# Mutating a minibinder against NosL

The target is NosL, a nitrous oxide reductase maturation lipoprotein from Rhodospirillales.

Target sequence: MRRWIAIPLLALALTACDDGATTAEAPPPVEPTREAITHFGRMILVDHDGPRGQIHLENGEVLWFPAVRDVKAFTLLPEESKDVAAMYVSDMATAQSWEEPDTWMPARDAFYVIGSDARGGMGMPEPVPFSDRSAADAFANERGGDVVMWDDIPDDYILSSPEEGTDMDMGMHMNMDRGEGHQ

Starting binder: VEELKEMIELLDAAYEYLMDEYDKADFPSDDIRFQHKWFGMLTYGRIYNLIEKRIKEIEAAQQ

The two are predicted to dock like this:
Amino acid sequence: MRRWIAIPLLALALTACDDGATTAEAPPPVEPTREAITHFGRMILVDHDGPRGQIHLENGEVLWFPAVRDVKAFTLLPEESKDVAAMYVSDMATAQSWEEPDTWMPARDAFYVIGSDARGGMGMPEPVPFSDRSAADAFANERGGDVVMWDDIPDDYILSSPEEGTDMDMGMHMNMDRGEGHQ
Amino acid sequence: VEELKEMIELLDAAYEYLMDEYDKADFPSDDIRFQHKWFGMLTYGRIYNLIEKRIKEIEAAQQ
């Protein structure tokens, strides 16, 4: 069945035929305004300091995220669309400041510092993105943590408590679980 | 459709109340209750987006 070996090459050709308007299929990053509302919290994006994210769906929709943590969470949730055309994060190597993260780069091309003392726009530990490995290394040397690529950001770094529930995990969770009656 | 829109309004009101109470409490950033804010925001967004998607599907089918 030599047709099956050739099918991957034909699939690549079909993908190339689909690009129509440009050689690149990925839509470029867009600059947010105050009308940009965050995908999960429905907040005004530009009111949050620290690295930001934007996901472009195949249907042309742009989703906004006030932290890289939230972008990664999107990719881990089963109900979210898999029809992603592009993902961008702030480039903290070239951004004007933490308060004005005004540059963008492809999320998969960034170097991320995880486990530093940096906190994103929602106050949680943040994978801090850099376009330059030496910039990421310098940040990690100053603020702590390790440099990883996108696929090496651990799922539990994103979807678990940042404190990992140290003393609070030692069987004290019963009170928190039963707290539903207070609301 | 109107029931779903009412559900979003109630969800928004409950979410705003909880976030206001957490902001008033001003838990330190290393307290697990501070971190409940992020998990709460994530869950709120997921529920909101699913309801809104369903509304859009119904409205499109009614056109």

All structures and binding outcomes here come from computational prediction, not measurement.

## Step 1: D30→S + F34→Y

Problem: In binder helix 2, D30 has no steady target contact and F34 rests on target G123. Should D30→S + F34→Y be considered a gain-of-binding variant?

Solution: No, predicted binding is neutral, so the starting design remains the running best. S30 stays free and Y34 still meets G123, suggesting that the added hydroxyl contributes little.

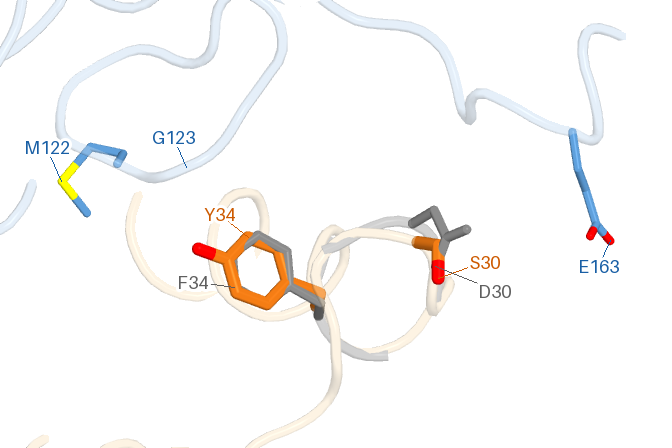
D30→S and F34→Y near target M122 and G123, with old side chains gray, new ones orange and target residues blue. Throughout, dashed lines are the polar contacts of just the one model drawn; the description keeps to bonds found in a majority of the models.

## Step 2: I8→L + Q35→K

Problem: I8, in helix 1, has no lasting contact. Q35, in helix 2, touches target M124 and P162 and hydrogen-bonds to S161. Would this variant be preferred over the running best?

Solution: Yes, it is predicted to bind better, and both mutations carry forward. L8 stays free and K35 keeps only M124. Binder D31 gains a salt bridge with target R119, while binder R46 leaves target F40. The bridge may help, but neither mutation can be credited alone.

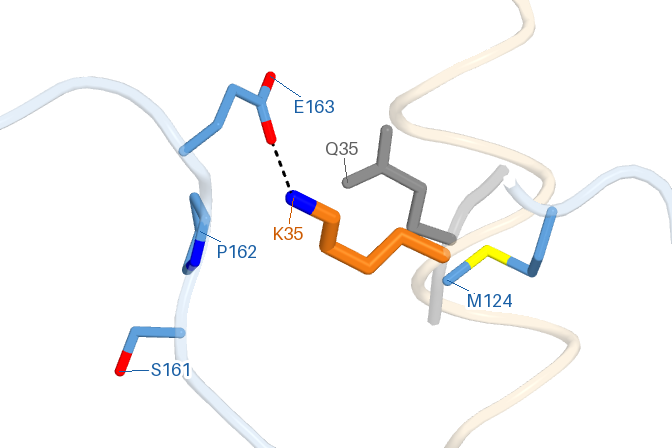
Q35→K near target M124, S161 and P162.

## Step 3: F34→Y + N49→R

Problem: F34 touches target G123. N49, further along helix 2, hydrogen-bonds to target H39, including its backbone. Does this pair improve complementarity?

Solution: No, predicted binding worsens greatly. Y34 keeps G123. R49 retains the backbone bond but brings positive charge near target R42. Binder D12 gains a bridge to R42, and D31 loses its bridge. Since Y34 was tolerated earlier, R49 is the likelier cause.

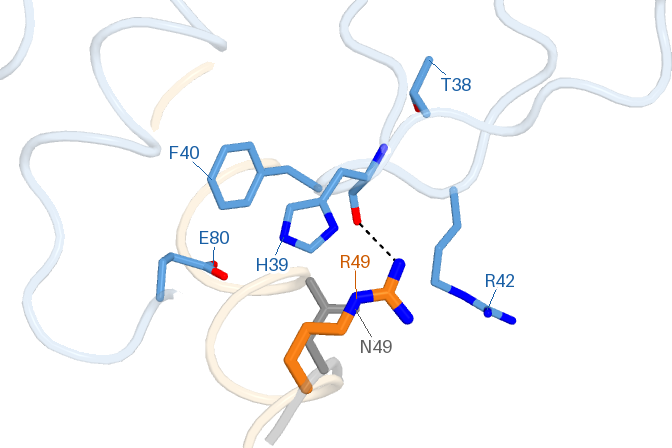
N49→R near target H39 and R42.

## Step 4: F39→A + L42→Y

Problem: In helix 2, F39 lies against target L159, and L42 against target F40. Does predicted binding go up, down or stay flat?

Solution: Down, sharply, with no reliable binding position found. Alanine probably gives up hydrophobic contact, while tyrosine may crowd the space leucine fills.

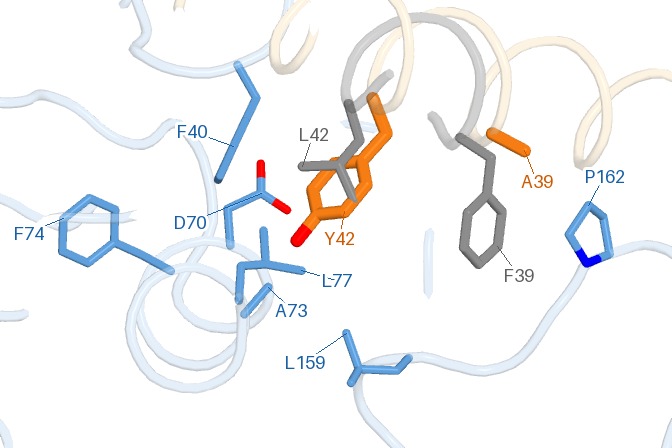
F39→A and L42→Y near target F40 and L159.

## Step 5: F34→V + Y48→Q

Problem: F34 touches target G123. Y48, in helix 2, lies against target R42 and hydrogen-bonds to it. Is this variant worse at binding than the running best?

Solution: Yes, far worse in the prediction. Both new residues keep their partners, but binder Y44 loses target G41 and R42, and D31's bridge disappears as other contacts form. Losing two aromatic rings may loosen the fit, though the contacts leave the cause unclear.

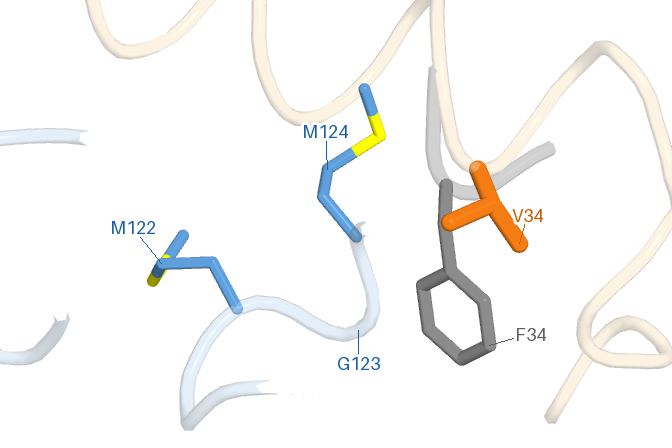
F34→V near target M122, G123 and M124.

## Step 6: R46→M + L50→Y

Problem: In helix 2, R46 touches target L77 and forms a salt bridge with E79. L50 also rests on E79. Is binding better after these mutations, or not?

Solution: Not. It is predicted to be much worse. M46 touches target F40 and L77 but cannot pair with a charge, and Y50 makes no steady contact. Abandoning E79 plausibly explains the loss.

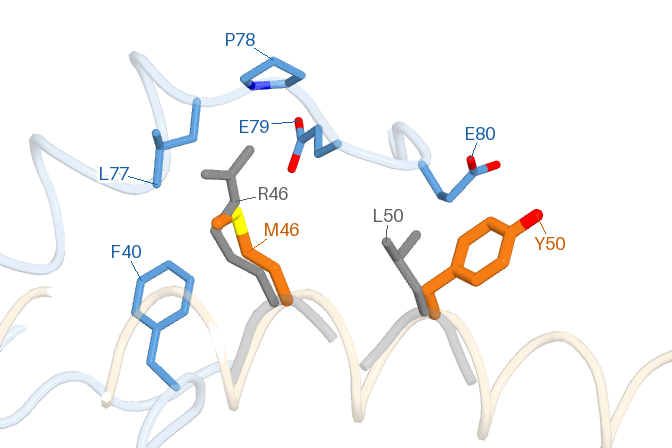
R46→M and L50→Y near target F40, L77 and E79.

## Step 7: G45→M + N49→S

Problem: G45, in helix 2, grazes target F40, and N49 hydrogen-bonds to target H39. Should this be considered a gain-of-binding variant?

Solution: No, it loses predicted binding heavily, and its placement becomes uncertain. Methionine may not fit where the helix passes so close to the target, and serine may be too short to reach H39.

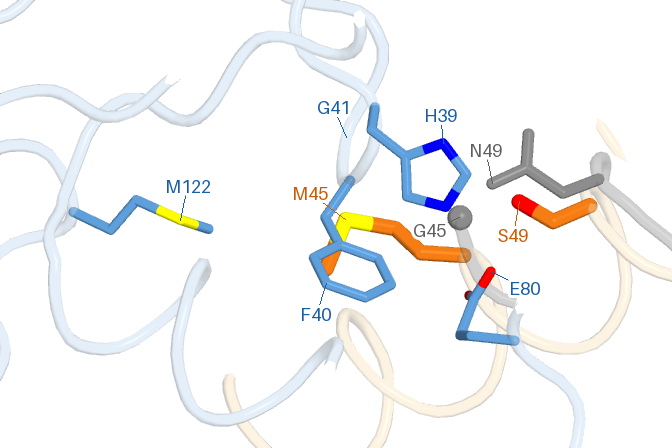
G45→M and N49→S near target H39 and F40.

## Step 8: L42→Y + R46→K

Problem: L42 touches target F40, while R46 engages target L77 and E79. Would this variant be preferred over the running best?

Solution: No, the running best is predicted to bind far better, and the variant finds no dependable position. Lysine preserves the charge but alters its reach. Tyrosine 42, shared with step 4, is a suspect, although it is never tried alone.

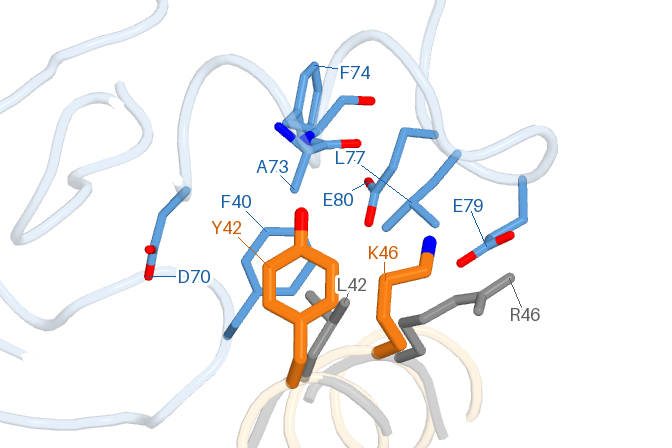
L42→Y and R46→K laid onto the earlier design's pose, near target F40, L77 and E79.

## Step 9: R46→T + Y48→F

Problem: R46 bridges to target E79, and Y48 hydrogen-bonds to target R42. Does this pair improve complementarity?

Solution: No, predicted binding worsens severely, leaving no trustworthy placement. Threonine lacks the charge and phenylalanine the hydroxyl, so two polar anchors probably vanish together.

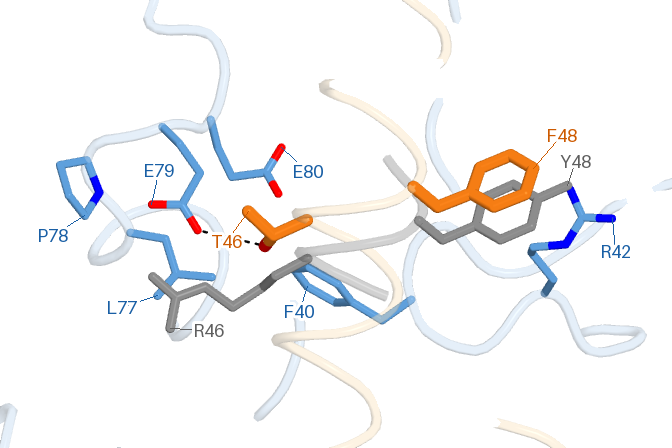
R46→T and Y48→F near target R42 and E79.

## Step 10: Y44→E + E52→Y

Problem: In helix 2, Y44 lies on target G41 and R42, and E52 brushes R42. Is predicted binding up, down or flat?

Solution: Flat, so the running best stands. E44 and binder D12 form salt bridges with R42, while Y48 loses its hydrogen bond and Y52 stays free. The gains and losses may cancel.

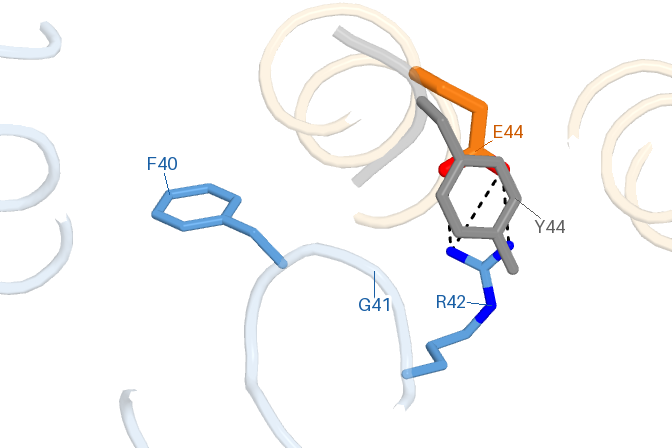
Y44→E near target G41 and R42.

## Step 11: D31→E + F34→N

Problem: D31, in helix 2, bridges to target R119, and F34 touches target G123. Is this variant worse at binding than the running best?

Solution: No, it is predicted to be better, and both mutations carry forward. E31 loses the bridge, which is evidently dispensable. N34 touches target M122 and G123. Binder K35 gains hydrogen bonds to target S160 and the S161 backbone, and binder W38 reaches target L159, though Y44 leaves G41. The pair may let the helix settle more favorably.

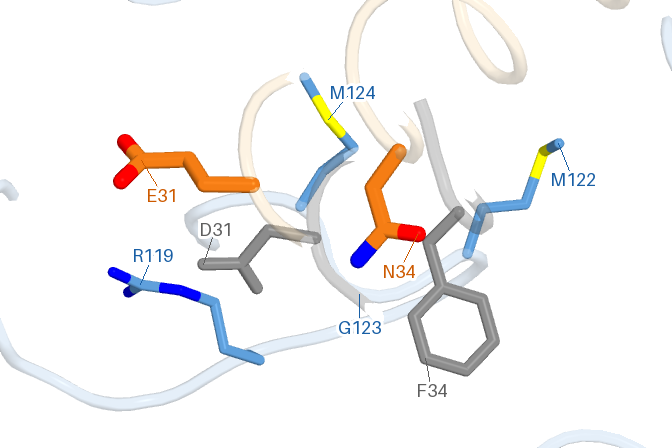
D31→E and F34→N near target R119, M122 and G123.

## Step 12: L8→I + E52→D

Problem: L8 has no steady contact, and E52 only skims target R42. Is binding better after these mutations, or not?

Solution: Not better; predicted binding is about unchanged, and neither is kept. I8 and D52 make no lasting contact, so these positions probably matter little.

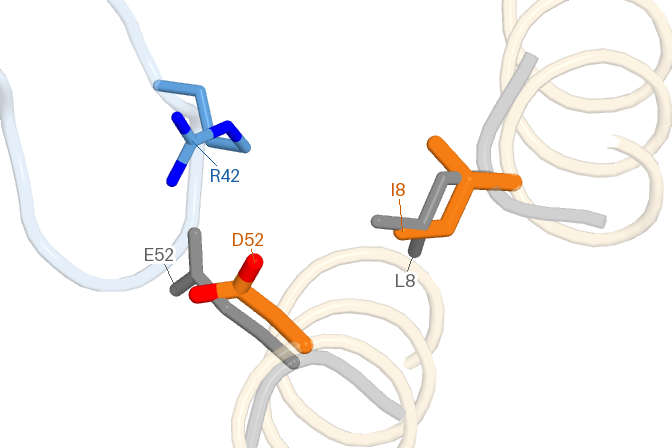
L8→I and E52→D, with target R42.

## Step 13: G45→I + L50→F

Problem: G45 lightly contacts target F40, and L50 rests on target E79. Should this be considered a gain-of-binding variant?

Solution: No, it suffers a large predicted loss and cannot be placed reliably. As in step 7, bulk at position 45 may push the helix away, though F50 could contribute.

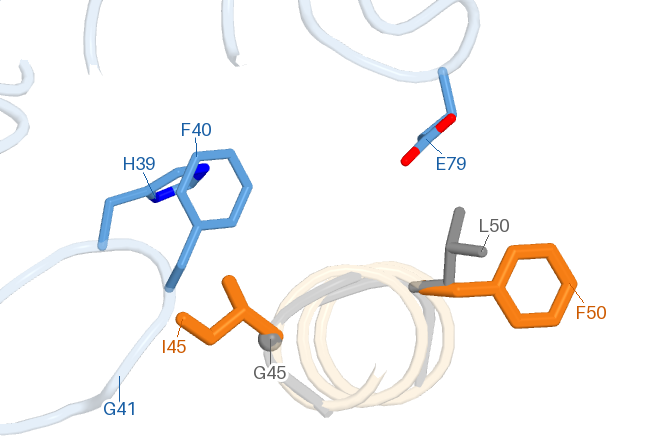
G45→I and L50→F laid onto the earlier design's pose, near target F40 and E79.

## Step 14: Y22→F + N49→Y

Problem: Y22, in helix 1, has no steady contact, while N49 hydrogen-bonds to target H39. Would this variant be preferred over the running best?

Solution: No, the running best is expected to bind much better. F22 stays free, and Y49 leans on H39 without hydrogen-bonding. Packing gained elsewhere apparently cannot replace the asparagine's bonds.

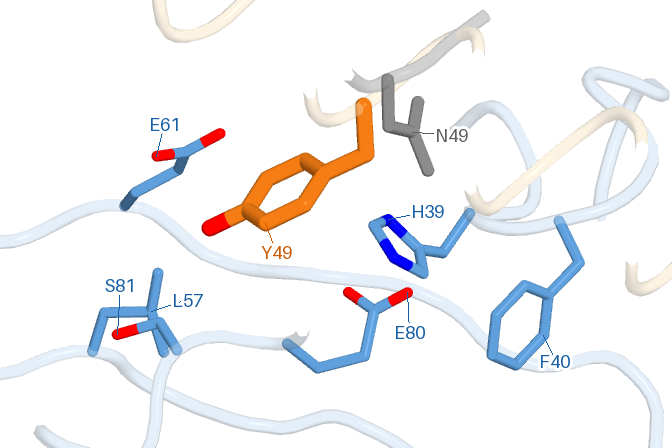
N49→Y near target H39 and F40.

## Step 15: Y22→K + N49→Y

Problem: Again, Y22 is free of the target and N49 bonds to target H39. Does this pair improve complementarity?

Solution: No, predicted binding worsens markedly. Neither new residue holds a contact, and binder L50 leaves target E79. Similar losses with different residues at position 22 point toward Y49.

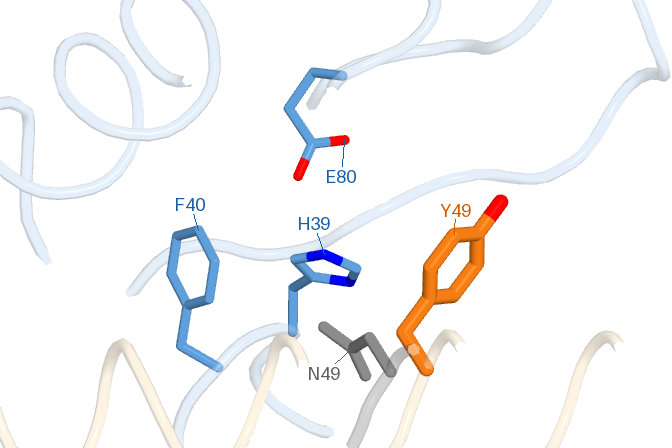
N49→Y near target H39, F40 and E80.

## Step 16: N34→G + K37→R

Problem: N34 touches target M122 and G123, and K37, also in helix 2, grazes M122. Is predicted binding up, down or flat?

Solution: Down. G34 only brushes target M124, R37 stays free, and K35 loses its hydrogen bonds. Glycine may both remove packing and loosen the helix.

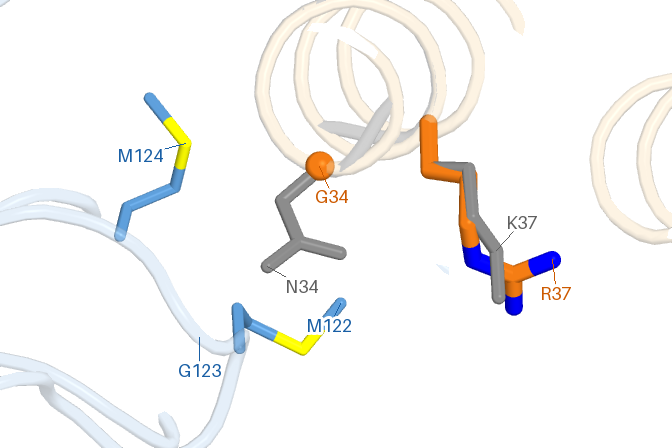
N34→G and K37→R near target M122, G123 and M124.

## The final design and what NosL favors

The best design comes from step 11 and carries I8→L + D31→E + F34→N + Q35→K. It is predicted to bind far better than the start, with a confidently modelled interface.

Final binder: VEELKEMLELLDAAYEYLMDEYDKADFPSDEIRNKHKWFGMLTYGRIYNLIEKRIKEIEAAQQ

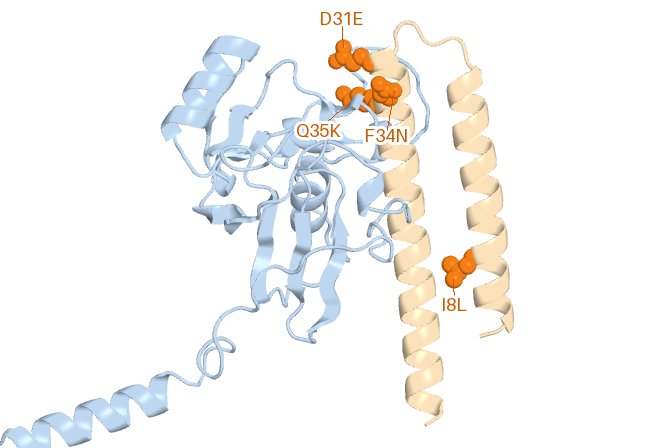
The final complex, with the target pale blue, the binder pale orange and changed side chains as orange spheres.

The predictions favor an interface carried by binder helix 2. N34 meets target M122 and G123, and K35 hydrogen-bonds to target S160 and S161. W38, never mutated, lies against target R69, A73, M124 and L159 and hydrogen-bonds to D70. Hydrophobic F39 covers target L159, while M41 and L42 meet target F40.

Further along, the predictions favor tiny G45, arginine at 46 for target E79 with L50 beside it, tyrosine at 48 for target R42, and asparagine at 49 for target H39. Binder positions 8, 30, 44 and 52 appear more tolerant.

Although the mutations come in pairs, which limits individual blame, the predictions argue against bulk at 42, 45 or 50, glycine at 34, and replacing R46 or N49.